Side-chain swaps in a minibinder against a Comamonadaceae head decoration protein

Target sequence: MQSCCNAAGVTRDVFTPDDLIVGDHVQTTEALLTGGVAYARGDLLGVDATNTVSLVADPANAKYIMPFTLTAAEATAHAATGNQLQFYSQGEFAQDRVKLAGVALTAPQIVAAKAALGPQKIELRRVL

Starting 64-residue binder: SPEYVRYTDKDGNIKVEYKEADGFDIYNFRDKNGRILATLIISPDGKPKLLYAPGTDKDLIKLQ

The predicted pose of the binder on its target:
Amino acid sequence: MQSCCNAAGVTRDVFTPDDLIVGDHVQTTEALLTGGVAYARGDLLGVDATNTVSLVADPANAKYIMPFTLTAAEATAHAATGNQLQFYSQGEFAQDRVKLAGVALTAPQIVAAKAALGPQKIELRRVL
Amino acid sequence: SPEYVRYTDKDGNIKVEYKEADGFDIYNFRDKNGRILATLIISPDGKPKLLYAPGTDKDLIKLQ
């Protein structure tokens, strides 16, 4: 007999809808957004000398975590306004929900991301 | 005229900034200290997306 593959549906009834944030002391900073690319919530971000965030290719360069999922068109339009947006700058986050350009981190990438983010008080945690 | 967002400014301290680019309408809702409480993005097809900063009281700023 094949059991329903997601018998853990009961467990989702009691969990928060936000799988990324672990704790309750999340902080944000404001910065400019690089347009021309899509973003997913949980993406690792770097920041340049003009206080402009962009996706990182190497988790060792991570500074912030993306709170929002934006299409490339939305990101481009927002960047063209010159407005700032808020990005996670401190807090505890589920390591399995943090991404490198939309893709979940490998184990070595998690180690690198923890090393880059720890000094900024961003903690990546394993969640059950 | 129809509005996508209702906000209750009980202390008169929410500032609304509006800019348009590429057919998108983009609003920032800021507190008196300049901190972004929420951002509203309206796509060219009229579909709204309301992005809240952590800790924003959602009863102050709501999609309609």

The site on the head decoration protein comprised a helical stretch from Ala73 to Thr81, strand residues including Glu30 and Gln86, and a loop bearing Phe68 and Thr69. The binder met it mainly with its strands and the loops beside them. All structures and outcomes here were computed, and none was measured in an experiment. Each variant was built from and compared with the incumbent, the best design up to that point.

1. The first variant combined three binder swaps: alanine 21 to tyrosine, isoleucine 36 to aspartate and lysine 49 to glutamine. Ala21 had rested against target Ala77 and Ala80. Ile36 had contacted Glu30, Gln84 and Gln86, with a backbone hydrogen bond to Glu30. Lys49 had formed a salt bridge with Glu74 and a hydrogen bond to the Thr69 backbone. Predicted binding was much weaker, and no reliable pose emerged. Crowding at the helix, an acid beside Glu30 and the loss of a positive charge were all plausible causes, but could not be separated.

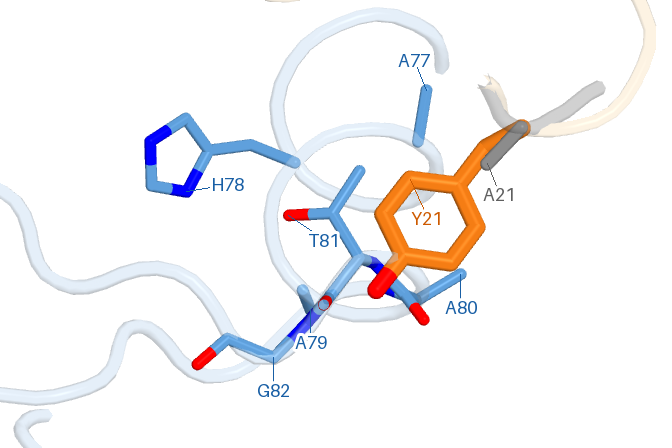
Alanine 21 to tyrosine near target Ala77, Ala80 and Thr81, with the old side chain gray, the new one orange and target residues blue. Here and below, any dashes link polar atoms that lie close in one sampled model; the discussion ignores those that don't recur across predictions.

2. Binder lysine 49, the partner of target Glu74 and Thr69, was changed to alanine. This alone made predicted binding much weaker and left the complex without a dependable pose. A methyl group can supply neither the salt bridge nor the hydrogen bond, which suggested that the lysine anchored the interface.

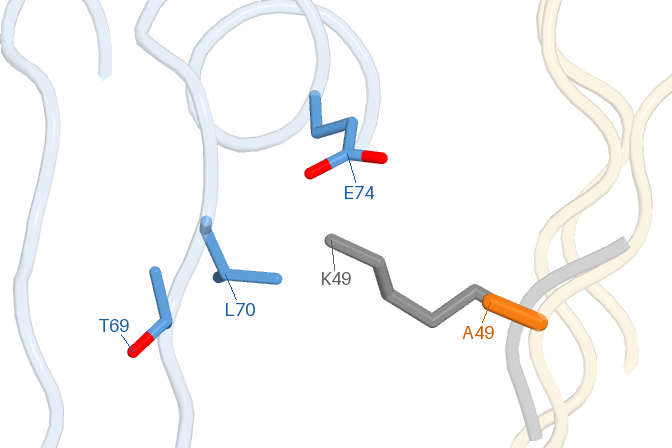
Lysine 49 to alanine, with target Thr69, Leu70 and Glu74.

3. The next swap was leucine 51 to lysine, on the binder's fourth strand, where the leucine lay against target Phe68. Predicted binding was far weaker, with no trustworthy placement of the binder. Burying a charge against an aromatic ring without an acidic partner was probably costly.

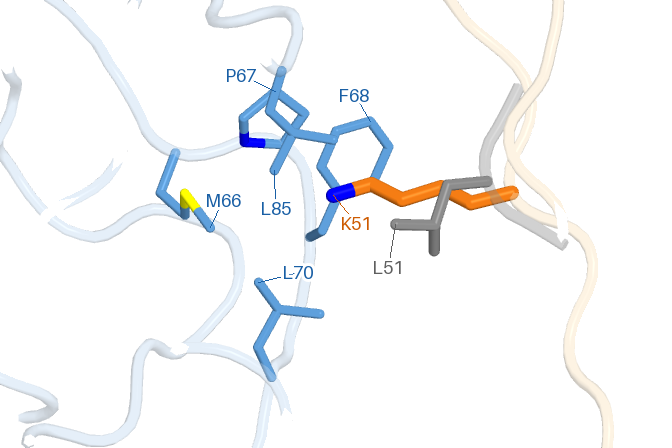
Leucine 51 to lysine, with target Pro67, Phe68, Leu70 and Leu85.

4. Asparagine 28 to valine altered a residue on the binder's second strand that only grazed target Asn83 and Gln84. Predicted binding was stronger, and the variant became the incumbent. Val28 settled against Asn83, although the binder lost the contacts of Ala21 with Ala80 and Thr39 with Leu85, as well as Arg30's salt bridge to Glu30. Valine favors strands and is easier to bury than an amide, which may have outweighed those losses.

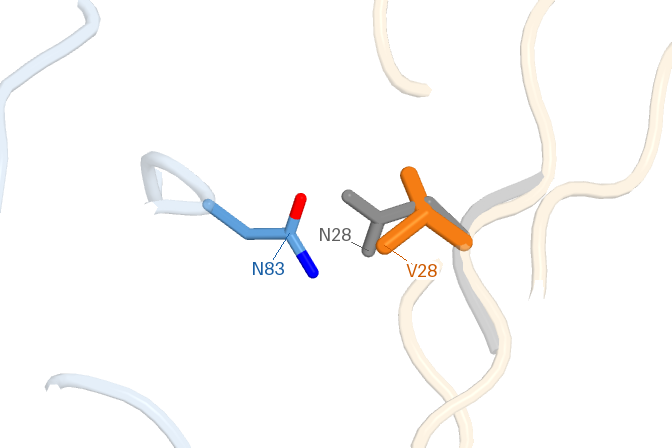
Asparagine 28 to valine, with target Asn83.

5. In a binder loop, aspartate 22, which brushed target Thr76 and Ala77, was changed to lysine. The swap gave stronger predicted binding and was carried forward with Val28. In a shifted pose, Lys22 lay along Thr76, Ala77 and Ala80, while binder Lys19 gained a hydrogen bond to Asn83 and Ala21 regained Ala80. No salt bridge appeared, so lysine's long hydrocarbon stem probably suited this uncharged helical surface better than a short carboxylate did.

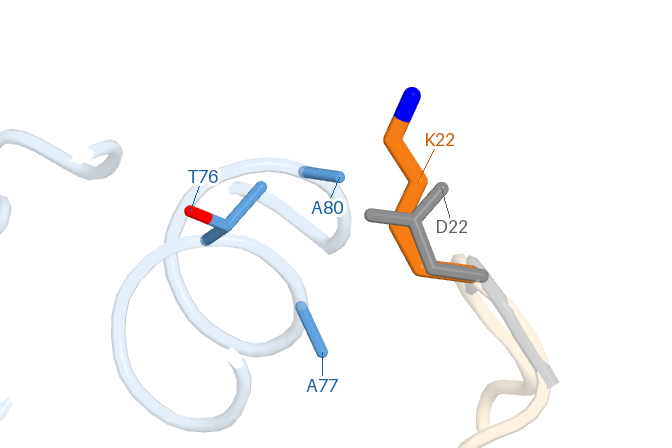
Aspartate 22 to lysine, with target Thr76, Ala77 and Ala80.

6. Glutamate 3 to asparagine removed a charge from the binder's first helix, at a residue with no lasting target contact. Predicted binding was essentially unchanged, and the incumbent stayed. Asn3 also remained off the interface, and a restored contact between binder Thr39 and target Leu85 brought no evident benefit.

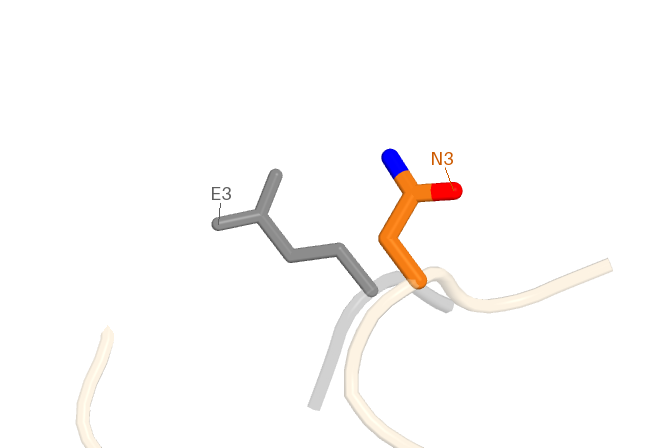
Glutamate 3 to asparagine, with no target residue near enough to draw.

7. Three binder swaps came together: threonine 8 to tyrosine, glycine 12 to proline and tyrosine 52 to arginine. Thr8 and Gly12 had no persistent target contact, and Tyr52 only skimmed Phe68. Predicted binding was stronger, so all three entered the incumbent. Tyr8 and Pro12 stayed off the interface, and Arg52 lightly touched Phe68 and Gln86. The pose moved, bringing binder Ala53 against Pro67 and Phe68 and loosening Pro54 from Tyr88. The gain may have come from this reseating or from a stiffer loop, but no single swap could be credited.

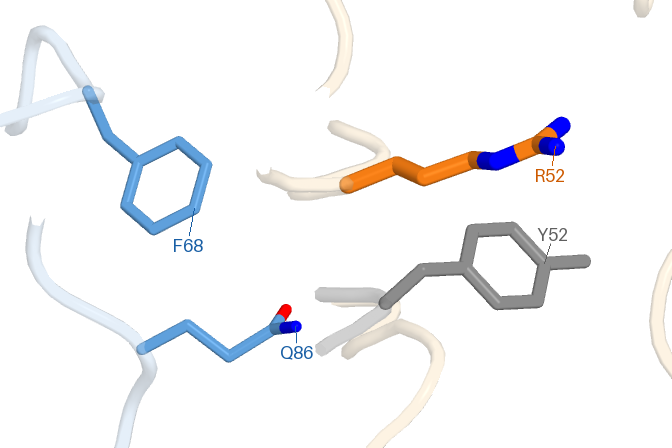
Tyrosine 52 to arginine, with target Phe68 and Gln86.

8. Proline 48 to leucine changed a residue on the binder's fourth strand that had no steady hold on the target. Predicted binding became much weaker, and the pose could not be assigned with confidence. Contacts did not explain this. The proline's rigid ring may have shaped the backbone that presented the neighboring Lys49.

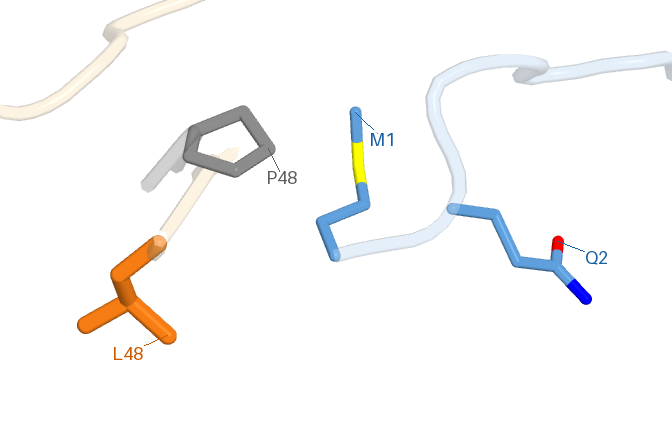
Proline 48 to leucine, with target Met1 and Gln2.

9. Binder glutamate 3, still clear of the interface, was shortened to aspartate. Predicted binding remained about the same, and the swap was not kept. The pose shifted, but Asp3 found no stable partner. As with asparagine, the position appeared too peripheral to matter.

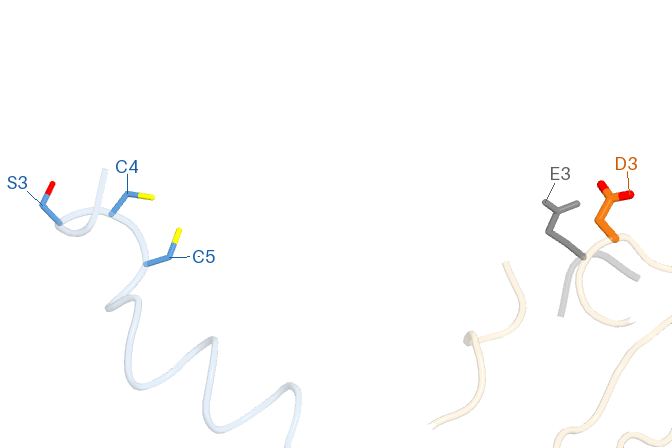
Glutamate 3 to aspartate, with target Ser3, Cys4 and Cys5.

10. Proline 54 to glutamate changed a binder loop residue in glancing contact with target Ile21, Val26 and Tyr88. The incumbent stood, as predicted binding hardly moved. In an altered pose, Glu54 touched and hydrogen-bonded to Thr28, and the backbone of binder Ala53 bonded to Tyr88. These bonds may only have replaced comparable ones to water.

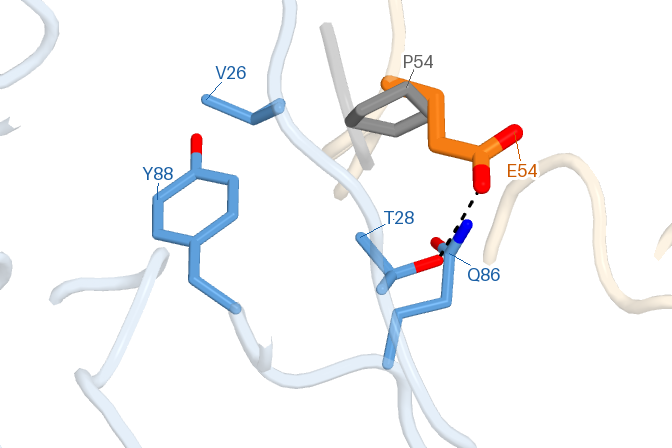
Proline 54 to glutamate, with target Val26, Thr28, Gln86 and Tyr88.

11. Binder leucine 51, by then nestled against target Phe68 and Leu70, was enlarged to tryptophan. Predicted binding was weaker, and leucine was retained. Trp51 reached Pro67, Phe68 and Gln86 but not Leu70, and the binder shifted. Its Arg30 paired with Glu30 and its Ile41 met Glu74, but Val28 left Asn83, and Ile36 lost both Gln84 and its backbone bond to Glu30. The large ring seemed to pry the binder from its seat. Taken with the lysine result, this pointed to a need for moderate size as well as nonpolar character.

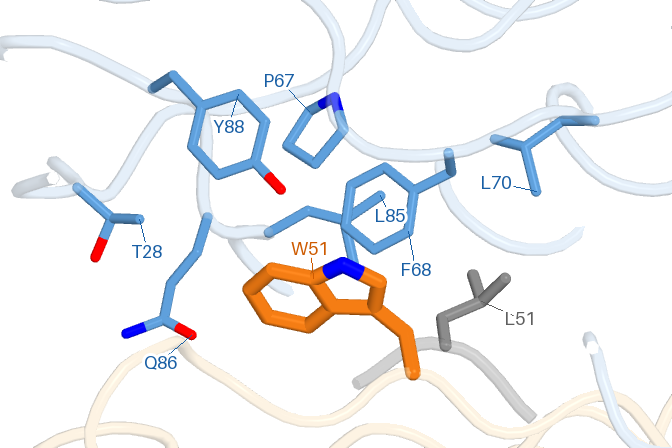
Leucine 51 to tryptophan, with target Pro67, Phe68, Leu70 and Gln86.

12. Glutamine 64 to glutamate added a charge to the binder's C-terminal residue, which had no regular target contact. Predicted binding was comparable to the incumbent's, and the swap was set aside. Despite a change in pose, Glu64 stayed unengaged, presumably facing solvent.

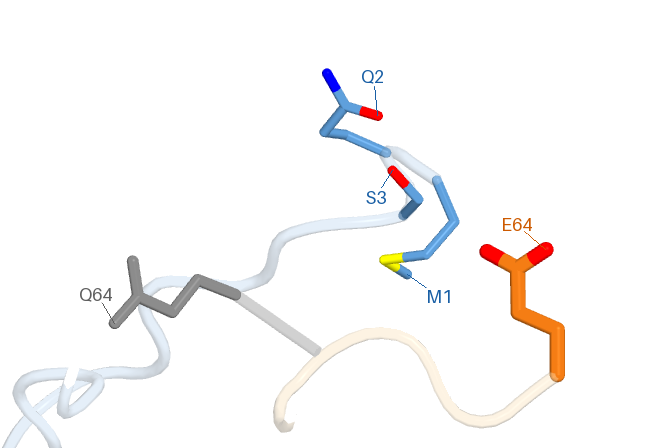
Glutamine 64 to glutamate, with target Met1, Gln2 and Ser3.

13. Tyrosine 4 to methionine replaced a ring in the binder's first helix that made no sustained contact with the target. There was no appreciable change in predicted binding, and tyrosine stayed. Met4 made no such contact either, suggesting that the ring had contributed little.

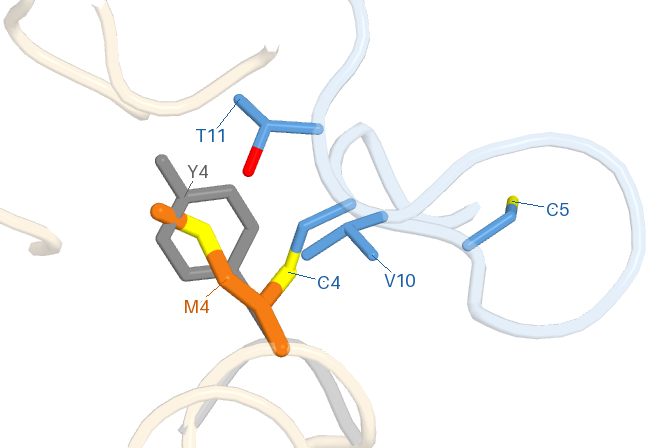
Tyrosine 4 to methionine, with target Cys4, Cys5, Val10 and Thr11.

14. Binder proline 54, at the fringe of target Ile21, Val26 and Tyr88, was changed to alanine. Predicted binding held level, leaving the incumbent in place. Ala54 had no steady contact, and the shifted pose again let the Ala53 backbone bond to Tyr88. The proline's light contacts appeared dispensable.

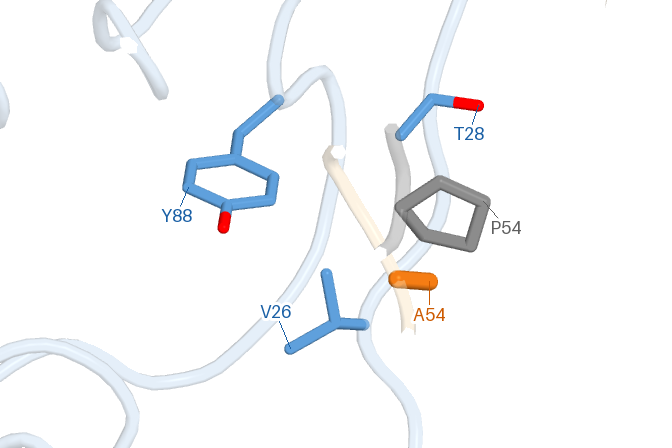
Proline 54 to alanine, with target Val26, Thr28 and Tyr88.

15. Lysine 49 to glutamate reversed the charge of the binder residue that engaged target Glu74 and the Thr69 backbone. The result was much weaker predicted binding, with no credible pose, and lysine was kept. A carboxylate would be expected to repel Glu74 and cannot donate the hydrogen bond. Since alanine had also fared badly, losing the lysine's interactions was probably enough even without repulsion.

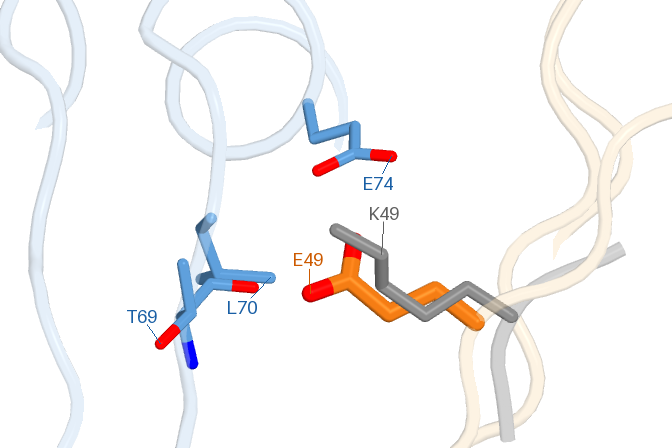
Lysine 49 to glutamate, with target Thr69, Leu70 and Glu74.

16. Binder tyrosine 4, which lay outside the interface, was changed to glutamate. Predicted binding was similar, and the incumbent was retained. The pose shifted and Glu4 came near the like-charged target Asp13. Water may have screened the repulsion at this peripheral spot.

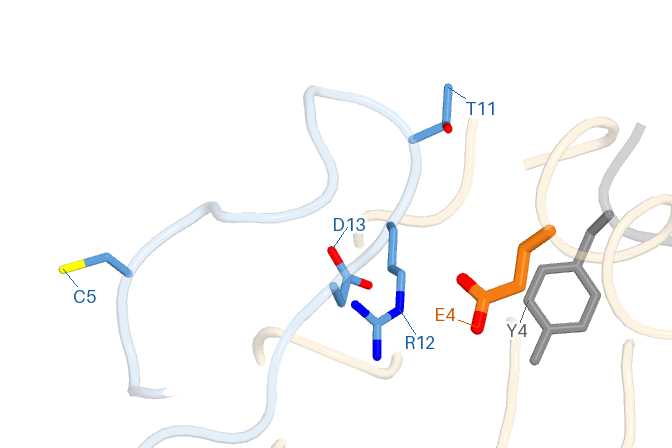
Tyrosine 4 to glutamate, with target Thr11, Arg12 and Asp13.

17. Proline 54 to methionine placed a longer nonpolar chain where the binder grazed target Ile21, Val26 and Tyr88. Predicted binding showed no real change, so the swap was not adopted. Met54 leaned on Val26 and Thr28 in a shifted pose, and the Ala53 backbone bond to Tyr88 returned. With acidic, small and nonpolar replacements all alike, this edge appeared to offer little.

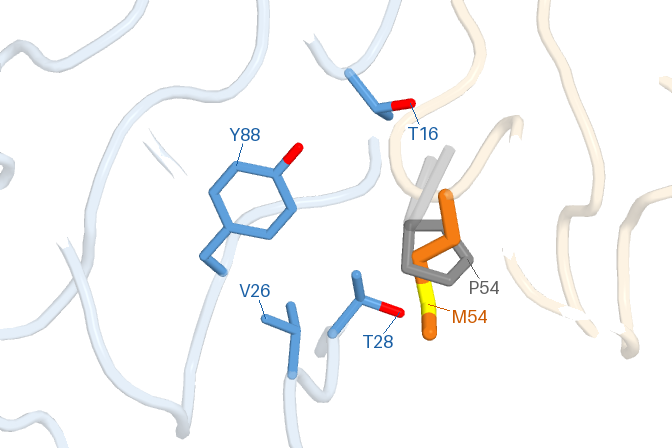
Proline 54 to methionine, with target Val26, Thr28 and Tyr88.

The best design overall was variant 7, which differed from the start by Tyr8, Pro12, Lys22, Val28 and Arg52. Its predicted binding was much stronger than the starting binder's, and its interface was modelled with confidence.

Final sequence: SPEYVRYYDKDPNIKVEYKEAKGFDIYVFRDKNGRILATLIISPDGKPKLLRAPGTDKDLIKLQ

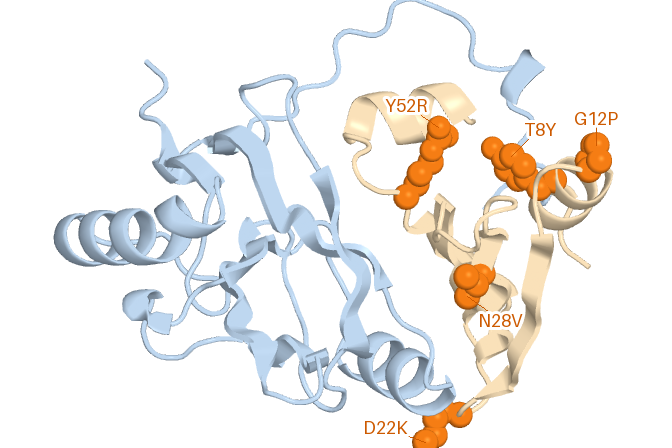
The final complex, with the target pale blue, the binder pale orange and side chains that differ from the start as orange spheres.

The predictions favored a binder with lysine at 49, reaching target Glu74 and the Thr69 backbone, and a medium-sized nonpolar side chain at 51, against Phe68 and Leu70. They also favored keeping Pro48, placing valine at 28 against Asn83, and laying a long side chain such as lysine at 22 along Ala77 and Ala80. Binder Lys19, Ala21, Phe24 and Ile26 covered the target helix, Ile36 met Glu30, Gln84 and Gln86, and Ala53 met Pro67, Phe68 and Tyr88, though none of these was tested alone. Binder positions 3, 4, 54 and 64 tolerated the swaps tried without gain. The changes to avoid, according to the predictions, were removing or reversing the charge at 49, putting a charge or a bulky ring at 51, and replacing Pro48 with leucine.